Designing a minibinder against the UPF0122 protein MYPE4850

The starting design is a helical minibinder of 82 residues that lays its first helix across a mostly helical surface of the target, the UPF0122 protein MYPE4850 from Malacoplasma. All structures and binding effects here are computed, and only experiments could confirm them.

Target sequence: MKELDLSQISLLIDFYGNLLTDKQLQNLIDYYFNDLSLSEIAANNNVSRTAIHDSIKKSKNELEQFENKLKFIYRFNLRKEIYKQIKDNNLLDQLLETEVEQLWKTK

Starting binder: SKLEKKKKKIKYEIAFLMRMLLRFFFAAYPKDEETKEKVVKEMQEVADEKMEEVEKAKSEEELEKILEEAMKKFKKVLKKFR

This is the structural model for those sequences.
């Protein structure tokens, strides 16, 4: 699935971005999903390019630590093998609500 | 400016929703590569349509409605390929 961004950083942001401050999350979104340069993000926030670089690096480290301790991505990958075995569409619909709708809410 | 910040957030949420639905759907419903490409294309078309609606929205209420409709349309596409 080359058109779907399944990179590790995309997964980290999708699973744990809500644990970051709004500012941290917006900077990651701008850089990784909106393809803004560090200079463009810095201008938008009235700070130096180095400040944005350091913020993004720190936010990435925090996301990695969240996965290191919580393992939500690792466990999701384990559950994918179970989903393949379920044939009841009503049950899969309930799991979709749990796995997807609960994650995308907020902020 | 407040509305424009909300638009940016809603666009991210629509893309997030599409990515997570696809991750779940292909795990639950294995498909060959040709079918996966069709599903992604139709889902992307919904996302693109909703992004245009977000750009034109004039209130936070319209934005919330667009997000709710995006979920419904994404699910309708996926149900077609189930």
């Amino acid at each position: 699935m080359k058109e779907l961004d399944l990179s590790q950083i995309s997964l980290l942001i999708d699973f744990y971005g809500n644990l970051l401050t709004d500012k941290q999350l917006q900077n990651l979104i701008d850089y990784y999903f909106n393809d803004l340069s560090l200079s463009e993000i810095a201008a938008n926030n009235n700070v130096s390019r180095t400040a944005i670089h350091d913020s993004i690096k720190k936010s990435k480290n925090e996301l990695e630590q969240f996965e290191n301790k919580l393992k939500f991505i690792y466990r999701f990958n384990l559950r994918k093998e179970i989903y393949k075995q379920i044939k009841d569409n009503n049950l899969l619909d309930q799991l979709l609500e749990t796995e997807v709708e609960q994650l995308w809410k907020t902020k | 400016s407040k509305l424009e910040k909300k638009k940016k957030k809603i666009k991210y949420e629509i893309a997030f929703l599409m990515r997570m639905l696809l991750r779940f759907f292909f795990a639950a419903y294995p498909k060959d590569e040709e079918t996966k490409e069709k599903v992604v294309k139709e889902m992307q078309e919904v996302a693109d349509e909703k992004m245009e609606e977000v750009e034109k929205a004039k209130s936070e209420e319209e934005l919330e409605k667009i997000l709710e409709e995006a979920m419904k349309k994404f699910k309708k596409v996926l149900k077609k390929f189930r």

Early in helix 1, the binder's K8 forms a salt bridge with target D30. Its Y12, R19 and R23 converge on target D14, while M20, L21 and F24 cover a hydrophobic stretch including target F15, L96 and V100. Helix 3 reaches target E101 and W104.

Each round makes substitutions in the template, the best design so far, and is judged against it. Residues belong to the binder unless marked as the target's.

1. Does F24K leave binding unchanged? No, predicted binding goes down. The phenylalanine in helix 1 rests against target Y83, L92, L95 and L96. Lysine gives these up, reaching target F76 and V100 and pairing with target E99, but also nearing the positive target R79. The new salt bridge apparently cannot repay the lost packing and the repulsion, so F24 stays.

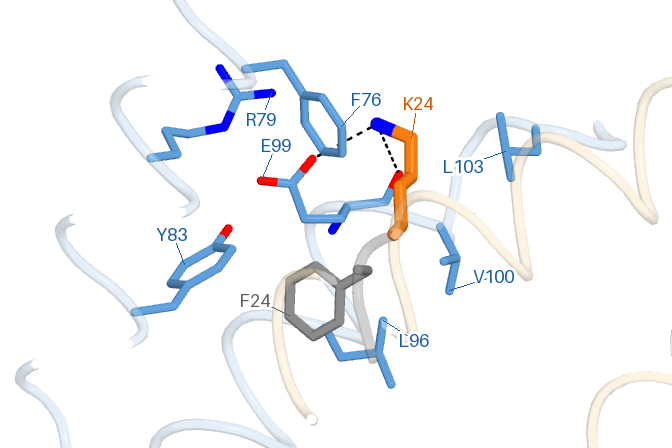
F24K near target R79, Y83, L96 and E99, with the old side chain gray, the new one orange and target residues blue. These views use one predicted model apiece and draw its polar contacts as dashes; the discussion ignores those that don't recur across predictions.

2. Would M71K strengthen the binder's grip? No, modelled binding stays roughly where it was. Methionine in helix 3 touches target E101 and W104, and lysine keeps the W104 contact, perhaps because its long carbon chain can stand in. The template is unchanged.

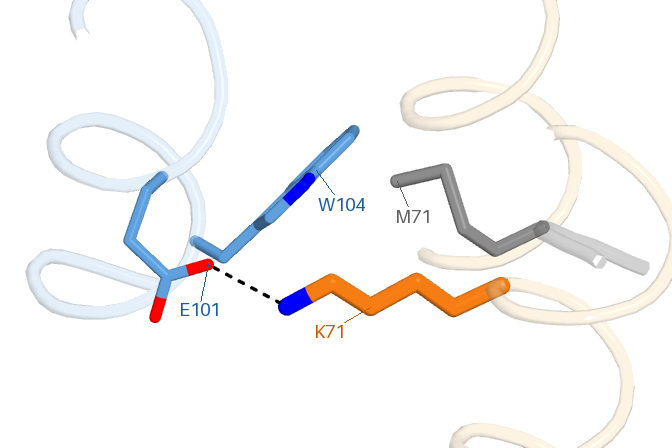
M71K beside target E101 and W104.

3. Do F16Y and A27R weaken binding? Yes, the predicted loss is large. In the template's helix 1, F16 lies against target D14, L103 and W104, and A27 against target K80. The variant cannot be placed reliably, so contacts offer no explanation. Arginine beside a lysine could be unfavorable, but neither substitution is tested alone, and both are dropped.

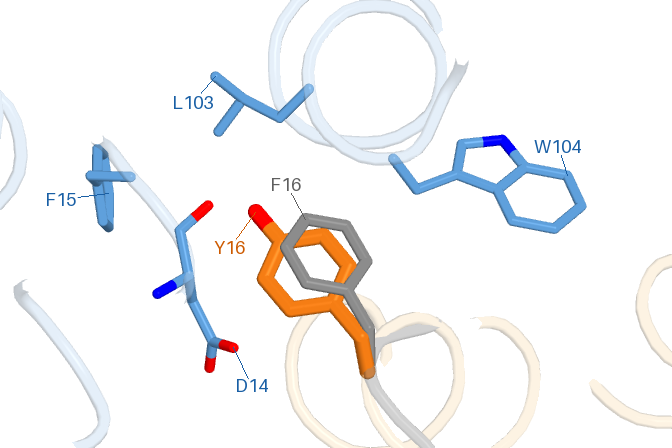
F16Y laid onto the earlier design's pose, with target D14, F15, L103 and W104.

4. Would R23F tighten or loosen the grip? Loosen it, by the prediction. The arginine in helix 1 forms a hydrogen bond to target S10 and a salt bridge with target D14. Phenylalanine settles against target L11, F15 and F76 but can make neither polar link, which this template seems to need. R23 remains.

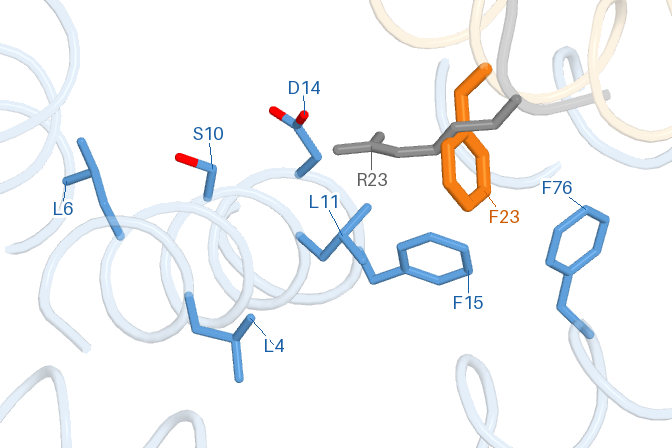
R23F among target S10, L11, D14, F15 and F76.

5. With K75E, does the binder become less sticky toward the target? No, it is predicted to be about equally sticky. Reversing this helix 3 charge removes a salt bridge with target E101 and shifts the pose, leaving glutamate without a lasting partner. That bridge probably adds little, and the template stands.

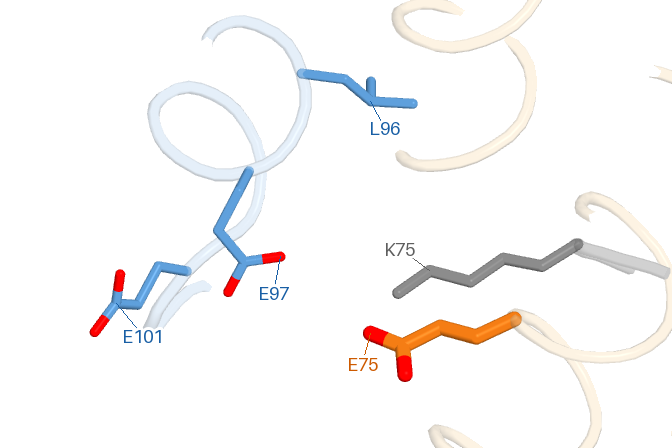
K75E near target L96, E97 and E101.

6. Do R23W and A27L leave binding unchanged? No, computed binding falls sharply. Tryptophan removes the charge that pairs with target D14, and leucine adds bulk beside target K80. Crowding is possible, but no dependable pose emerges to show it or to apportion the loss. Neither is kept.

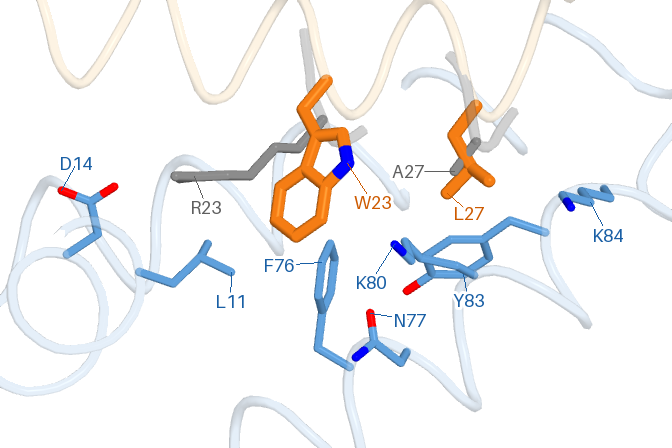
R23W and A27L with target L11, D14, F76 and K80.

7. Would K9R and A28V strengthen the grip? Yes, they strengthen predicted binding. Near the start of helix 1, K9 has no stable partner, whereas arginine hydrogen-bonds to target Q26. At the far end, valine extends alanine's contact with target L92 to target Y83 and L96. Longer polar reach, fuller hydrophobic packing or both may help, and the pair enters the template.

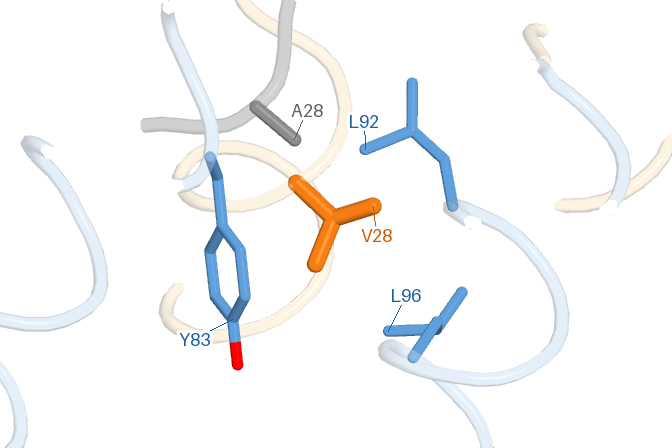
A28V beside target Y83, L92 and L96.

8. Do L17A and K36Y weaken binding? No, modelled binding looks unaffected. Leucine in helix 1 touches target L103 and W104, and alanine still reaches the latter, suggesting that the extra bulk is dispensable. Position 36 in helix 2 makes no lasting contact either way. The template stays.

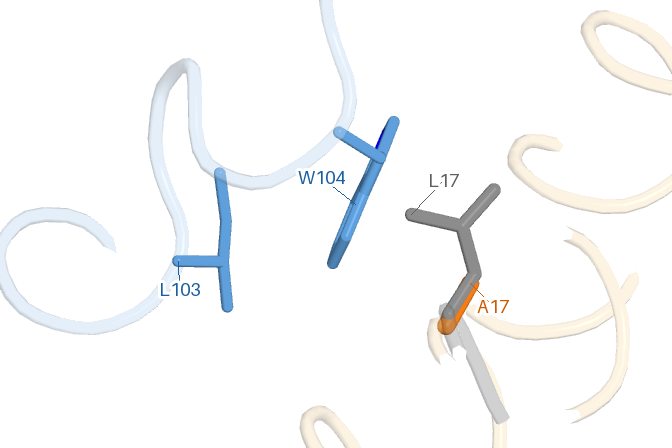
L17A next to target L103 and W104.

9. Would R23L tighten or loosen the grip? It is predicted to loosen it. Leucine meets target F15 and F76 but forfeits the salt bridge with target D14 and a hydrogen bond to the backbone of target D5. As in round 4, nonpolar packing seems an incomplete replacement on this template, which keeps R23.

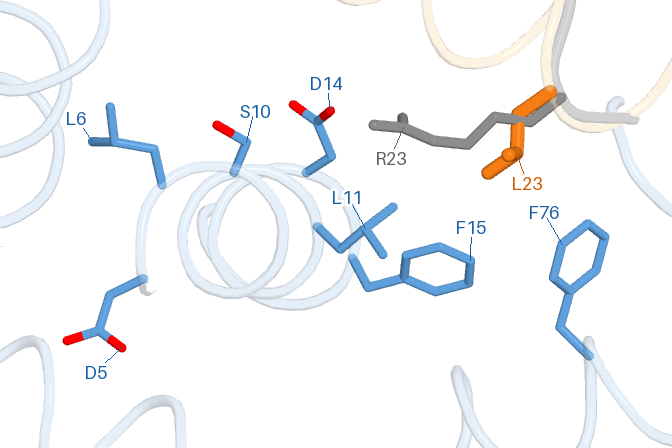
R23L among target D5, D14, F15 and F76.

10. With F16K, does the binder become less sticky? No, it becomes stickier in the model. Phenylalanine in mid-helix 1 lies against target D14 and L103. Lysine stays against that aspartate and hydrogen-bonds to its backbone, and a positive side chain plausibly suits the acidic spot better. The pose also shifts, restoring the links from K8 to target D30 and from Y12 to target D14. K16 joins the template.

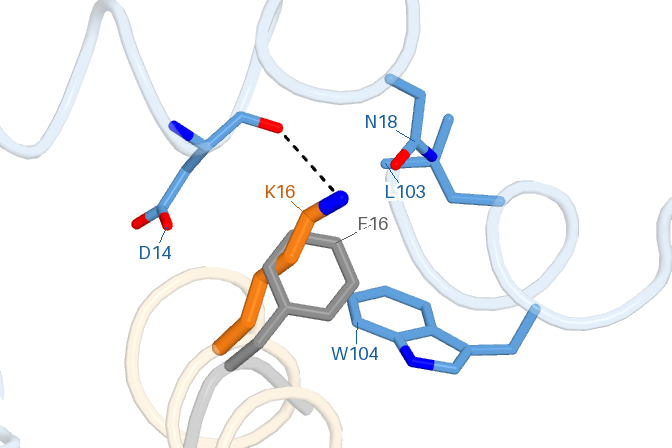
F16K with target D14, N18, L103 and W104.

11. Does L21G leave binding unchanged? Yes, predicted binding is about the same. Leucine in helix 1 sits against target L96 and V100, while glycine only grazes target L103. The binder shifts and F24 picks up target F15, which may offset the loss. The template retains L21.

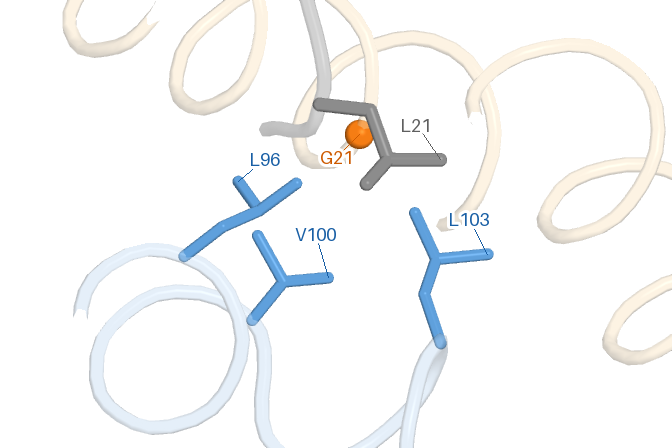
L21G near target L96, V100 and L103.

12. Would R23M and M71L strengthen the grip? No, computed binding stays roughly where it was. Methionine trades arginine's polar links to target S10 and D14 for contact with target F15 and F76. The pose shifts, and leucine reaches target W104 where M71 now has no firm contact. That gain might compensate, or K16 beside target D14 might make R23 less necessary. Neither substitution is adopted.

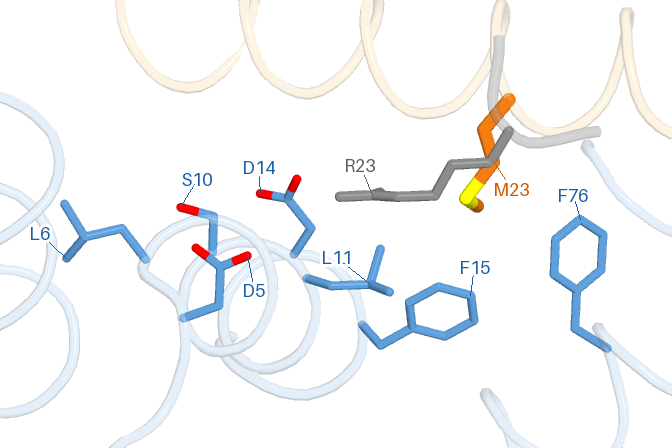
R23M among target S10, D14, F15 and F76.

13. Do M18K and Y29N weaken binding? No, it looks unaffected in the prediction. Position 18 in helix 1 loses touch with target E3, and position 29 in the following loop gives up a hydrogen bond to target N89 and packing against target L92. These contacts appear expendable, and the template is unchanged.

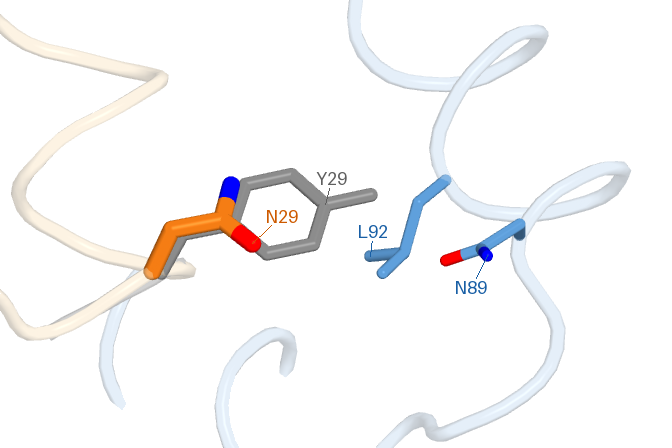
Y29N beside target N89 and L92.

14. Would L17I tighten or loosen the grip? Likely neither, according to the model. Leucine leans on target W104, while isoleucine, branched nearer the backbone, just brushes target L103 in a shifted pose. Position 17 again seems undemanding, and isoleucine is not carried forward.

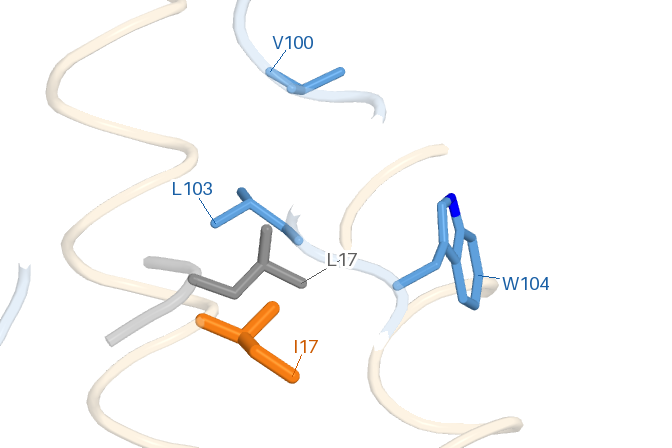
L17I with target V100, L103 and W104.

15. With K8R and L17A, does the binder become less sticky? No, it is predicted to become stickier. Arginine preserves lysine's salt bridge with target D30 and adds packing against target N34 and L36. Alanine lets go of target W104, and the pose shifts, bringing K5 onto target Q26. Arginine's broad, flat tip offers a plausible reason, but its effect is not separated from that of L17A. Both enter the template.

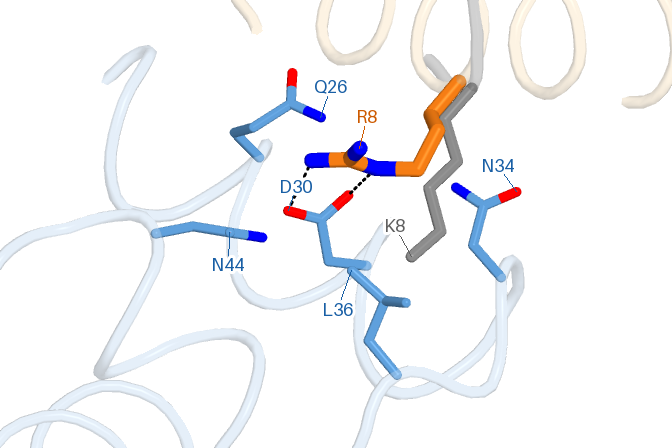
K8R near target D30, N34 and L36, with the old binder laid onto the new pose.

16. Do E37K and M71K leave binding unchanged? Yes, modelled binding is much the same. Position 37 in helix 2 has no steady partner with either charge. M71 now touches target L103 and W104, and lysine keeps the tryptophan contact, as in round 2. The template stands.

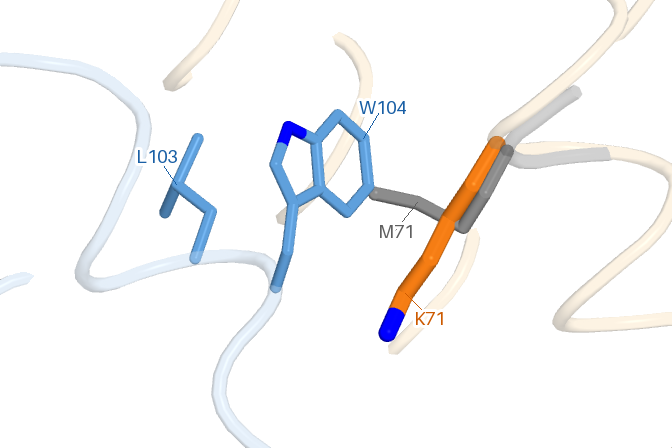
M71K beside target L103 and W104.

17. Would Y12E strengthen the grip? No, it weakens the predicted grip. Tyrosine in helix 1 nestles against target I13, I29 and F33 and hydrogen-bonds to target D14. Glutamate retains only target I29, and as the pose shifts R8 loses target N34 and L36. Removing the ring and bringing negative charge near an aspartate may both hurt, so Y12 stays.

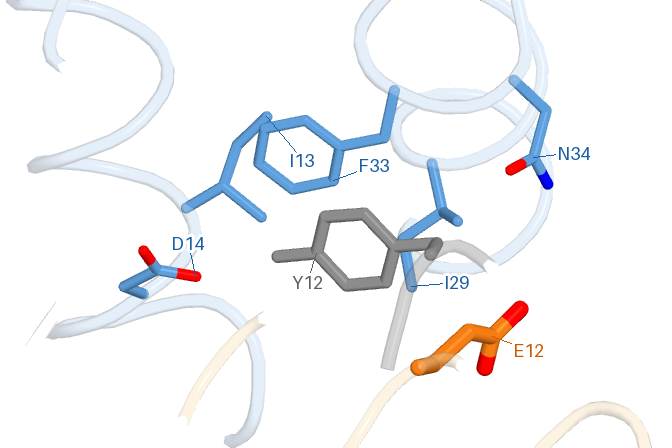
Y12E among target I13, D14, I29 and F33.

18. Do R23L and K36E weaken binding? No, computed binding looks unaffected. Leucine again loses the salt bridge with target D14 and lies against target F15 and F76, while position 36 remains without a partner. The contrast with round 9 may reflect K16 now engaging target D14, though an effect of K36E cannot be excluded. Neither is kept.

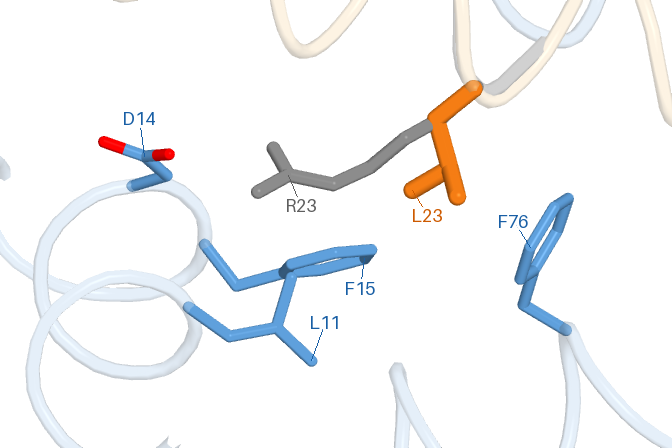
R23L with target L11, D14, F15 and F76.

19. Would K11I tighten or loosen the grip? Neither, the prediction suggests. Lysine in helix 1 only skims target N34, and isoleucine makes no lasting contact, so little seems to be at stake here. The template keeps K11.

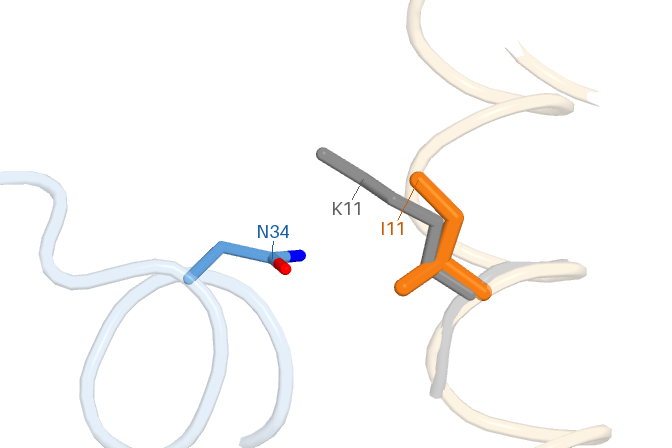
K11I near target N34.

The best design overall comes from round 15 and carries K8R, K9R, F16K, L17A and A28V. It is predicted to bind far better than the starting design, with a confidently modelled interface.

Final binder: SKLEKKKRRIKYEIAKAMRMLLRFFFAVYPKDEETKEKVVKEMQEVADEKMEEVEKAKSEEELEKILEEAMKKFKKVLKKFR

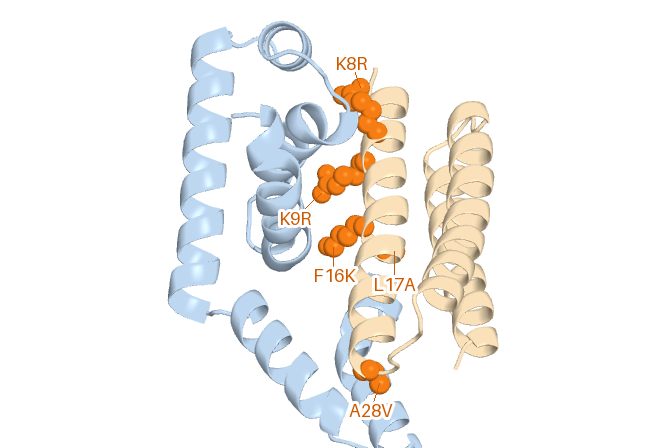
The final complex, with the target pale blue, the binder pale orange and side chains that differ from the start as orange spheres.

The predictions favor a binder whose first helix matches three neighboring regions of the target. At the polar end, they favor long, positive side chains: R8 pairs with target D30, and R9 engages target D22 and Q26, although each arrives alongside another substitution.

In the middle, they favor hydrogen-bond donors and positive charge around target D14, supplied by Y12, K16, R19 and R23. Single substitutions support tyrosine over glutamate at 12 and lysine over phenylalanine at 16. Arginine is the safest choice at 23, where nonpolar replacements break even only in paired substitutions made with K16 present.

At the hydrophobic end, they favor F24 against target F76, V100 and L103, with M20 nearby and a modest nonpolar side chain such as V28 against target Y83, L92 and L96. Positions 11, 17, 18, 21, 29, 36, 37, 71 and 75 tolerate the substitutions tried. The changes to avoid, on these predictions, are lysine at 24, glutamate at 12, and the pairs F16Y with A27R and R23W with A27L, both of which put a larger side chain at the position facing target K80.